A minibinder and its variants against a bacterial DUF6194 protein

The surface covered by this binder ran across strands, loops and a helix of a bacterial DUF6194 domain-containing protein. It combined a patch of tyrosines and tryptophans with positively charged lysine and arginine side chains.

The target sequence: MKPEDIIQYVLQSYEGTVLHPNWGELGIFYNPEEKLTKGVYILTIKLKDGPNDQASNLNSDGVYRLNVAIEKDTFVKKFGSIPKRPLAGQTIEMDVNFAATDEIIPHPVYGWMSWISVINPSEQTFEELKPLIDEGYHLAVTKYKKKKI

The starting binder, 69 residues long: GLEKDLKKVEEAAKKAKTPKDFPKVFDMIQAFLDKYPNATVKVERALFKIPGVNDMFVQQAVDYFLDNN

This is the structural model for those sequences.
């Protein structure tokens, strides 16, 4: 799937969502009426390697990584445990190929916050991602309500 | 007070140049929010203004606080 197709799906399917394309990653946030500066992340699309996250070899044409926040219980069911926070500049300590394409993997840096990643998802893998994106949306709504505006 | 303590977090974030600098900034954000739990928006707003500060990092630090409180 193309990044544009994923963005279009999420913005059309979930109320109160906004796109911020200026952040080194394309970010979709829950920010109804844009009351916060950015809102709460639902998902990101990482298009290039960055100084804190180089694990997925994203500096090739047409390669991108979709990153989604999911519930901790869902993460544990998929991967067995929540990894501990990595040391600065390192990935989480799990036996994972962080450059694997079309595979739901823990996020290389934020897996300890129960984020997942998929490099260049197929349409079939994206159908599997839809309920996980739904989790990410509702988590963002919950976190948004905890903020004191 | 809050504004003085927030300025300390801002100064640490401004000085953070490499990945090695950011664990301390993360811990300072937690300490700030432990003291001022209603200041999540205020710390985000302050740190988003700093050139070169990764806003995903800032959001994860605030989200970590919200998840544990």
């Amino acid at each position: 799937m193309k990044p544009e197709d994923i963005i279009q799906y999420v913005l059309q399917s979930y109320e109160g969502t906004v796109l911020h394309p200026n952040w080194g990653e394309l970010g979709i946030f829950y920010n109804p009426e844009e009351k916060l500066t950015k809102g709460v992340y639902i998902l990101t699309i990482k298009l290039k390697d960055g100084p804190n996250d180089q694990a997925s070899n994203l500096n090739s044409d047409g390669v991108y990584r979709l990153n989604v926040a999911i519930e901790k219980d869902t993460f544990v069911k998929k991967f067995g445990s929540i990894p501990k926070r990595p040391l600065a500049g390192q990935t989480i300590e799990m036996d994972v190929n962080f450059a694997a394409t079309d595979e739901i993997i823990p996020h290389p840096v934020y897996g300890w916050m129960s984020w997942i990643s998929v490099i260049n998802p197929s349409e079939q893998t994206f159908e599997e991602l839809k309920p996980l994106i739904d989790e990410g949306y509702h988590l963002a709504v919950t976190k948004y309500k905890k903020k004191k505006i | 007070g809050l504004e003085k303590d927030l300025k300390k977090v801002e100064e640490a974030a401004k000085k953070a140049k490499t990945p090695k600098d950011f664990p301390k900034v993360f811990d300072m954000i937690q300490a700030f929010l432990d003291k001022y739990p209603n200041a999540t928006v205020k710390v985000e707003r302050a740190l988003f203004k700093i050139p070169g500060v990764n806003d995903m990092f800032v959001q994860q630090a605030v989200d970590y606080f919200l998840d544990n409180n």

Every complex described here was modelled, and every outcome was predicted from those models rather than measured. Each candidate was made from the current lead, initially the starting design, and compared with it. All replacements were in the binder.

1. We begin in helix 3, where E44A removed a glutamate that formed a salt bridge with target K147. The modelled interaction became much weaker, and the binder could no longer be placed reliably. Alanine has neither the reach nor the charge to engage lysine, which was the likely problem.

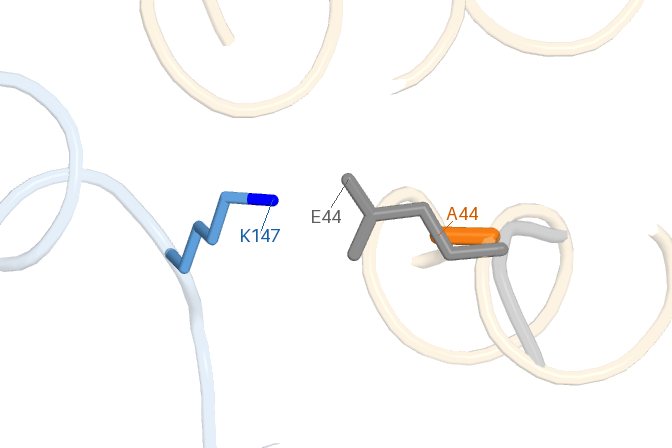
E44A beside target K147, with the old side chain in gray, the new one in orange and the target in blue. In every panel, a dashed line is a polar contact in that particular model; only those that persist from model to model count as bonds in the text.

2. In helix 4, D63W replaced an aspartate that was salt-bridged to target K143. Predicted binding weakened sharply. The tryptophan lay against target V40, Y41 and K143, but the charge pair was gone, and the site may have had little room for so large a ring.

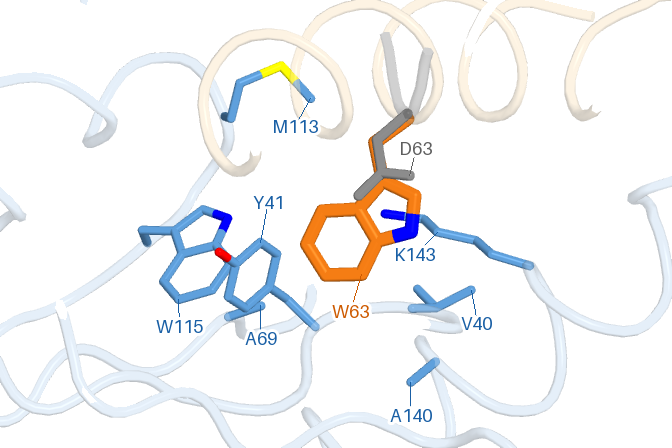
D63W among target residues including V40, Y41 and K143.

3. L66A shortened a helix 4 leucine that rested on target K146 and K147, its backbone hydrogen-bonded to K146. The computed interaction was far weaker, with no dependable pose. Lysines have long hydrocarbon stems, and alanine was probably too small to cover them.

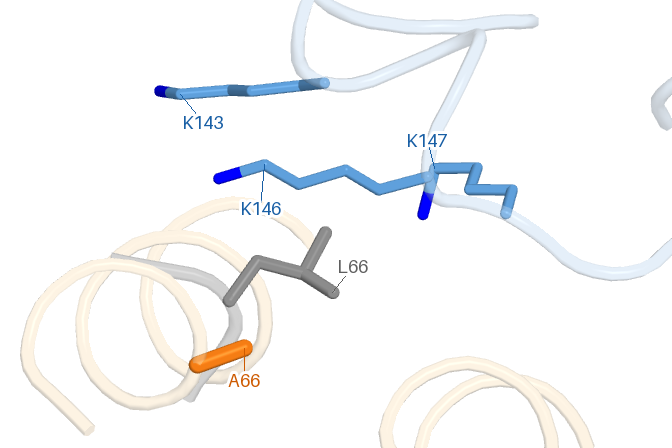
L66A with target K143, K146 and K147.

4. E44Y put a tyrosine in place of the glutamate paired with target K147. The modelled interaction weakened greatly, leaving the binder's position uncertain. A long side chain with a neutral hydroxyl apparently could not stand in for a carboxylate.

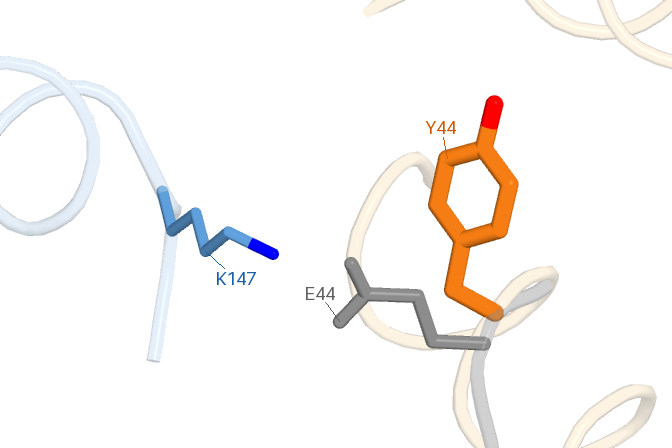
E44Y beside target K147.

5. N38D changed a loop asparagine that leaned on target K148. The predicted interaction grew stronger, and this candidate became the current lead. Aspartate kept the contact and added a salt bridge to K148, plausibly gaining through charge with little change of shape. Other contacts shifted too, with binder M56 and Q60 letting go of target W115.

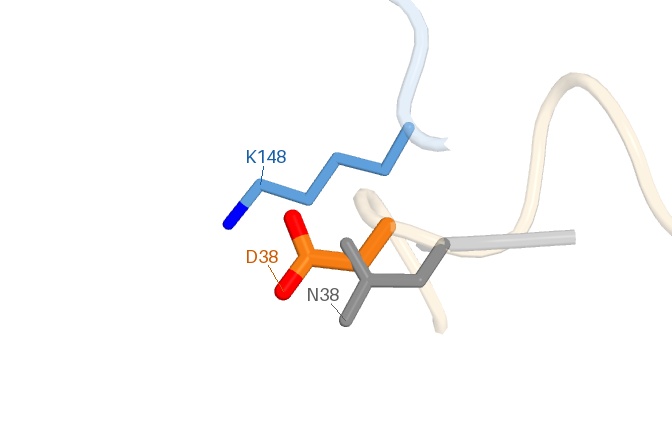
N38D beside target K148.

6. F26N, E44D and G52I came together. In helix 2, F26 had rested on target W112, while E44 paired with target K147 and the loop residue G52 grazed target W23. Computed binding was much weaker, and no trustworthy pose emerged. Lost aromatic packing or the shorter acid could have contributed, but their effects could not be separated.

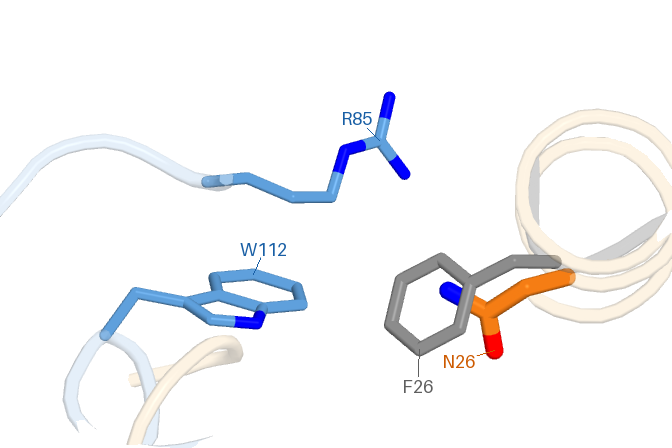
F26N with target R85 and W112.

7. D63I replaced the helix 4 aspartate, which in the current lead touched target K143 without a salt bridge. The modelled interaction became far weaker, and the placement was unresolved. Since there was no bridge to lose, aspartate's small size or polarity seemed to matter in itself.

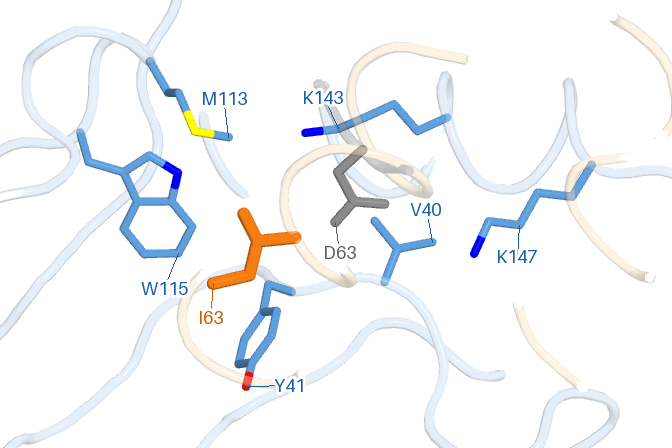
D63I among target residues including V40, Y41 and K143.

8. The next candidate combined K20E in helix 2, V41S in helix 3 and N54D in a loop. K20 had brushed target A88, V41 had met target L36, K147 and K148, and N54 had lain against target W23. Predicted binding weakened. The binder adopted a different pose, with E20 salt-bridged to target K46, D54 against target Y41 and S41 lacking a steady partner. These new contacts apparently did not repay the loss of the old arrangement.

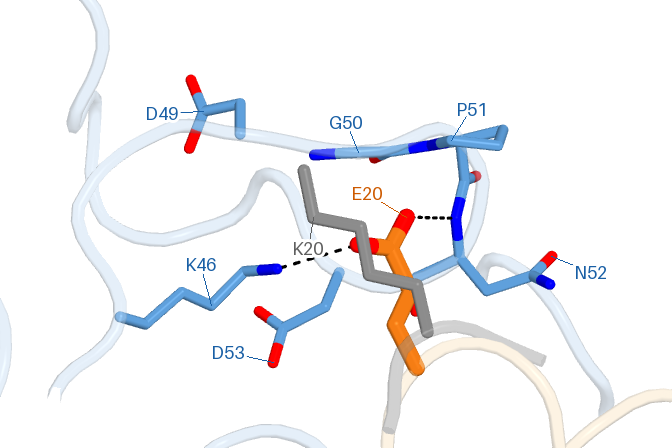
K20E with target residues including K46, G50, N52 and D53.

9. V62N put a polar amide in place of a helix 4 valine that only skimmed target K147. The computed interaction weakened severely, without a reliable pose. So faint a contact did not explain this, though the valine may have supported the binder's own fold.

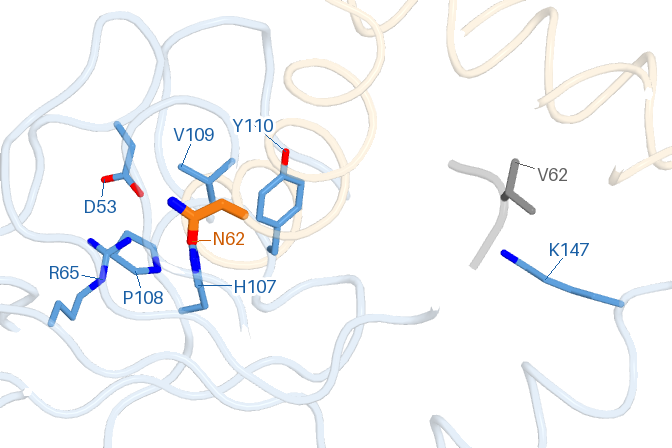
V62N with target residues including Y110 and K147.

10. F48Y, L66F and D67E were tried as a group. F48, in helix 3, had touched target T37; in helix 4, L66 had covered target K143, K146 and K147, and D67 had formed a salt bridge with K143. The result was a much weaker modelled interaction and no settled placement. Each replacement enlarged a side chain, so crowding was possible, but none could be blamed individually.

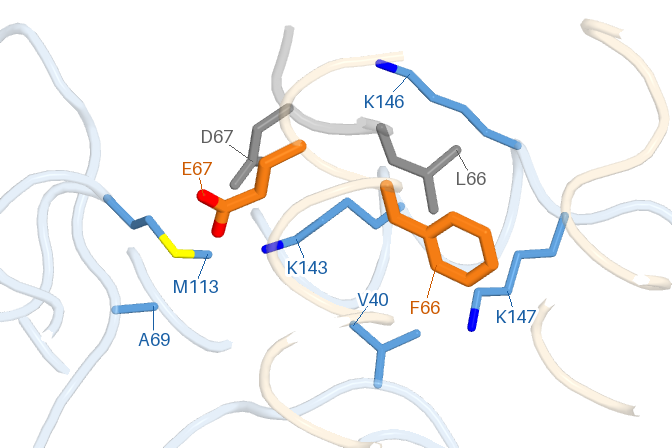
L66F and D67E with target residues including K143, K146 and K147.

11. Y64A removed a helix 4 ring that lay on target W112 and M113. The predicted interaction got weaker. Alanine still reached M113 but lost W112, suggesting that contact between the aromatic side chains had been useful.

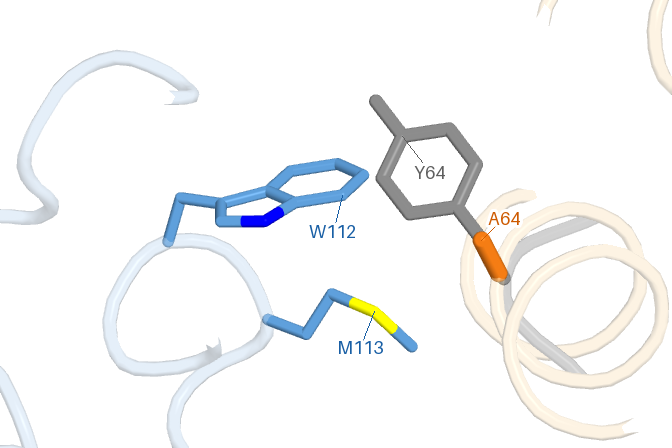
Y64A with target W112 and M113.

12. F57V shrank a helix 4 phenylalanine that had no consistent contact with the target. Modelled binding strengthened, making this the current lead. The valine itself only grazed target Y110, but binder F22 now met target W23, and binder P23 and F26 engaged target R85. Perhaps the smaller side chain let helix 2 settle more closely onto the target.

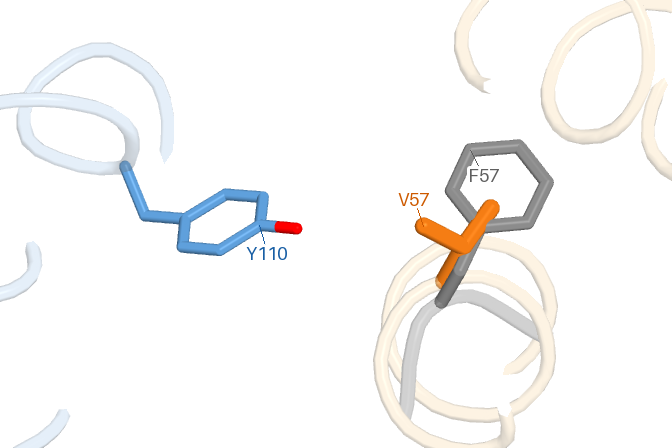
F57V beside target Y110.

13. E44D, this time alone, shortened the acid paired with target K147 by one carbon. The computed interaction weakened. Aspartate kept the salt bridge, touched target L36 and hydrogen-bonded to the backbone of target T37, yet binder P19, D55 and M56 lost contacts elsewhere. The shorter reach may have preserved the bridge at the cost of shifting the binder.

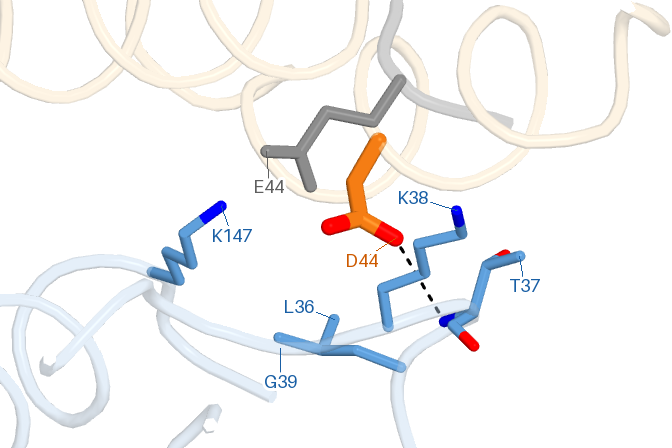
E44D with target residues including L36, T37 and K147.

14. D55V replaced a helix 4 aspartate that formed a salt bridge with target K38 and hydrogen bonds with target N22 and the W23 backbone. Predicted binding stayed about the same, and the replacement was not kept. Valine still touched K38, while binder N54 and Q59 gained hydrogen bonds to target W23 and Y41, respectively, possibly offsetting the losses.

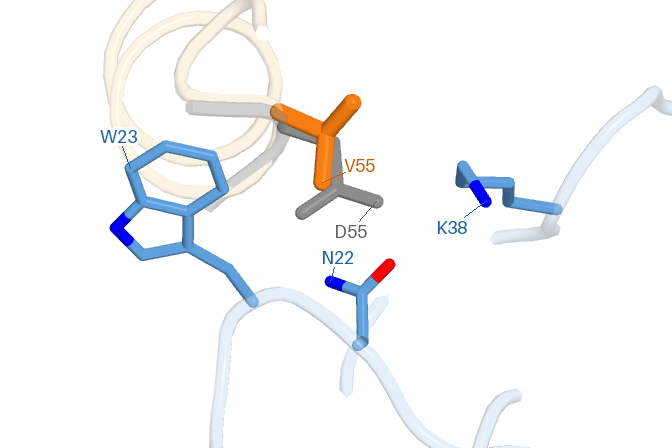
D55V with target N22, W23 and K38.

15. F26S, E44R and N69H arrived together. F26 had nestled against target R85, W112 and M113, E44 had paired with target K147, and the terminal N69 had scarcely reached target K146. The modelled interaction was far weaker, with no convincing pose. Arginine facing lysine and the loss of the phenylalanine ring were both plausible causes.

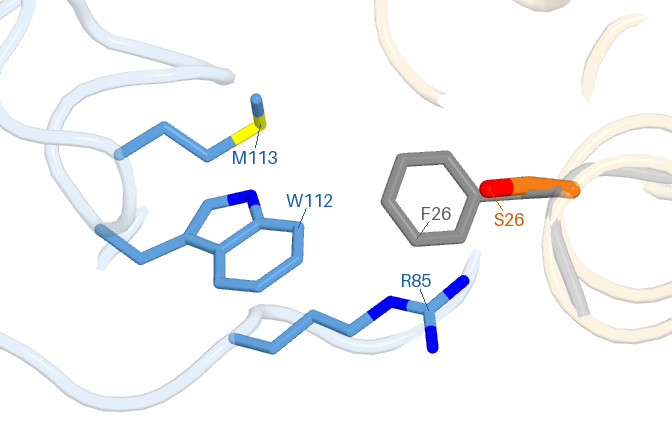
F26S with target R85, W112 and M113.

16. Q60L changed a helix 4 glutamine set among target Y41, Y110, M113 and W115. The computed interaction was essentially unchanged, so the current lead stood. Leucine kept the same neighbors, and any benefit from its hydrophobicity may have been cancelled as binder F26 lost target R85 and binder D63 lost target K143.

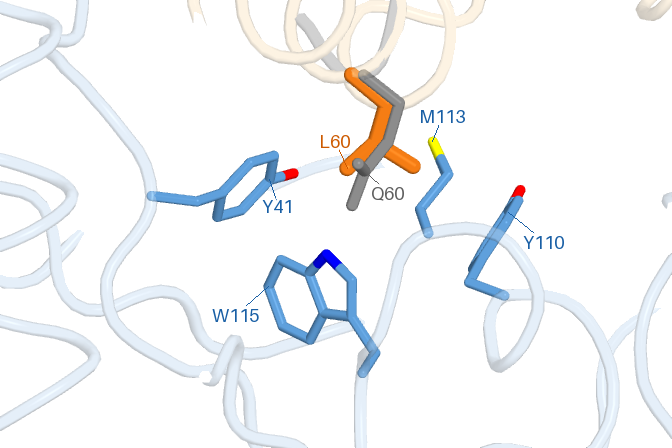
Q60L with target Y41, Y110, M113 and W115.

17. Q60L returned alongside P23S and D67Y. In helix 2, P23 had touched target A88 and made a backbone hydrogen bond to target R85, while D67 had paired with target K143. The modelled interaction got stronger, and all three replacements entered the current lead. Serine kept the backbone bond and added a side-chain hydrogen bond to R85. Tyrosine lay against target K72, L139 and K143, hydrogen-bonding to target E71 and the K72 backbone, while leucine kept the glutamine's neighbors. Because Q60L alone had been neutral, the gain probably involved one or both of its companions.

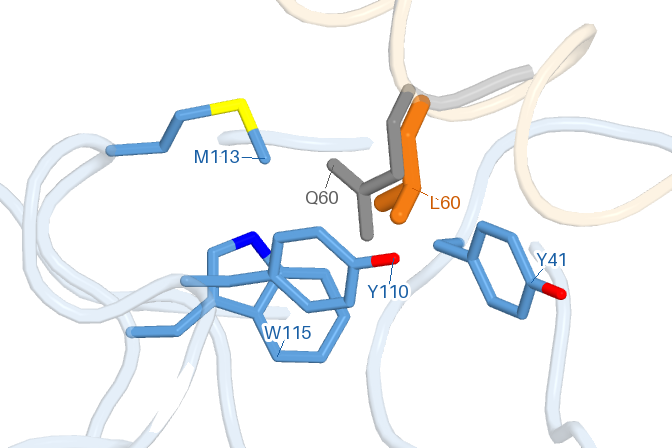
Q60L amid target Y41, Y110, M113 and W115.

18. D63Y replaced the helix 4 aspartate, by now hydrogen-bonded to the backbone of target Y41. Predicted binding became much weaker. The binder took up another pose, with the tyrosine against target W23. As with tryptophan and isoleucine, a larger, less polar side chain seemed a poor match for the original site.

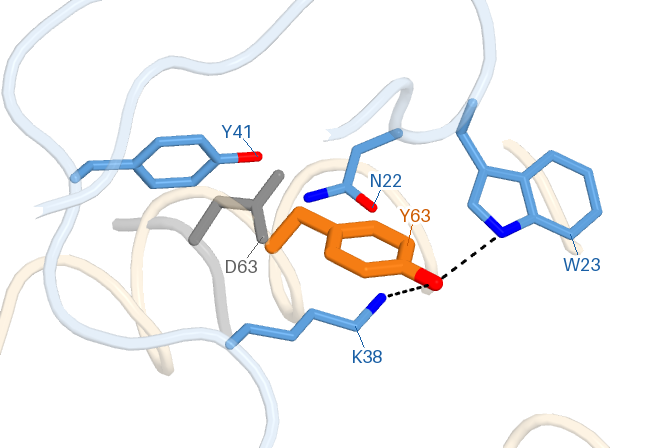
D63Y with target N22, W23, K38 and Y41.

19. P19S exchanged a helix 2 proline that rested on target N52, A88 and G89. The computed interaction held roughly level, and proline was retained. Serine hydrogen-bonded to N52 and still touched A88, apparently an even trade of packing for a polar contact.

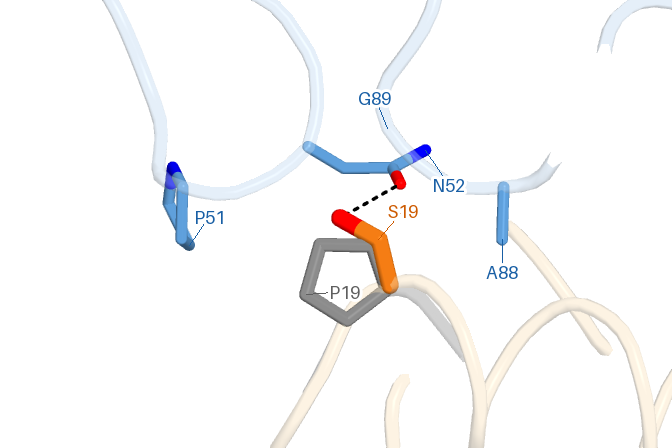
P19S with target P51, N52, A88 and G89.

The best design overall was candidate 17, which carried P23S, N38D, F57V, Q60L and D67Y. Its modelled interaction was far stronger than that of the starting design, and its interface was predicted with confidence.

Its sequence: GLEKDLKKVEEAAKKAKTPKDFSKVFDMIQAFLDKYPDATVKVERALFKIPGVNDMVVQLAVDYFLYNN

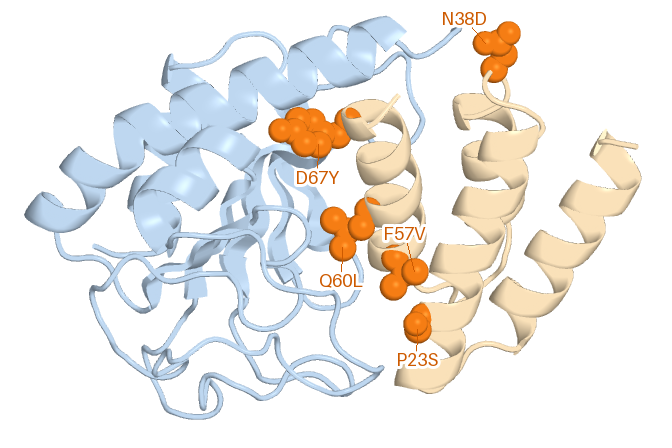
The whole final complex, with the target in pale blue, the binder in pale orange and side chains that differ from the start as orange spheres.

So what did this target want from a binder? The predictions favored an interface built around helix 4, with binder M56, L60 and Y64 covering the hydrophobic patch of target Y41, Y110, W112, M113 and W115. Position 64 did better with its ring, whereas 60 accepted glutamine or leucine. The same helix called for a small acid at 63, valine at 62 and leucine at 66 against the target's lysine stems. In helix 3, glutamate at 44 outperformed every alternative tried, apparently offering both the charge and the length for target K147.

Around that core, the predictions favored valine over phenylalanine at 57 and aspartate at 38, although its bridge to target K148 was not a feature of the final model. Serine at 23 and tyrosine at 67 were favored as part of a group, and F26 stayed against target R85 and W112, though it was never replaced alone. Position 19 tolerated serine, and 55 tolerated valine. The things to avoid, on these predictions, were hydrophobic bulk at 63, a neutral or shortened side chain at 44 and probably a positive one, asparagine at 62, and trimming 64 or 66 to alanine.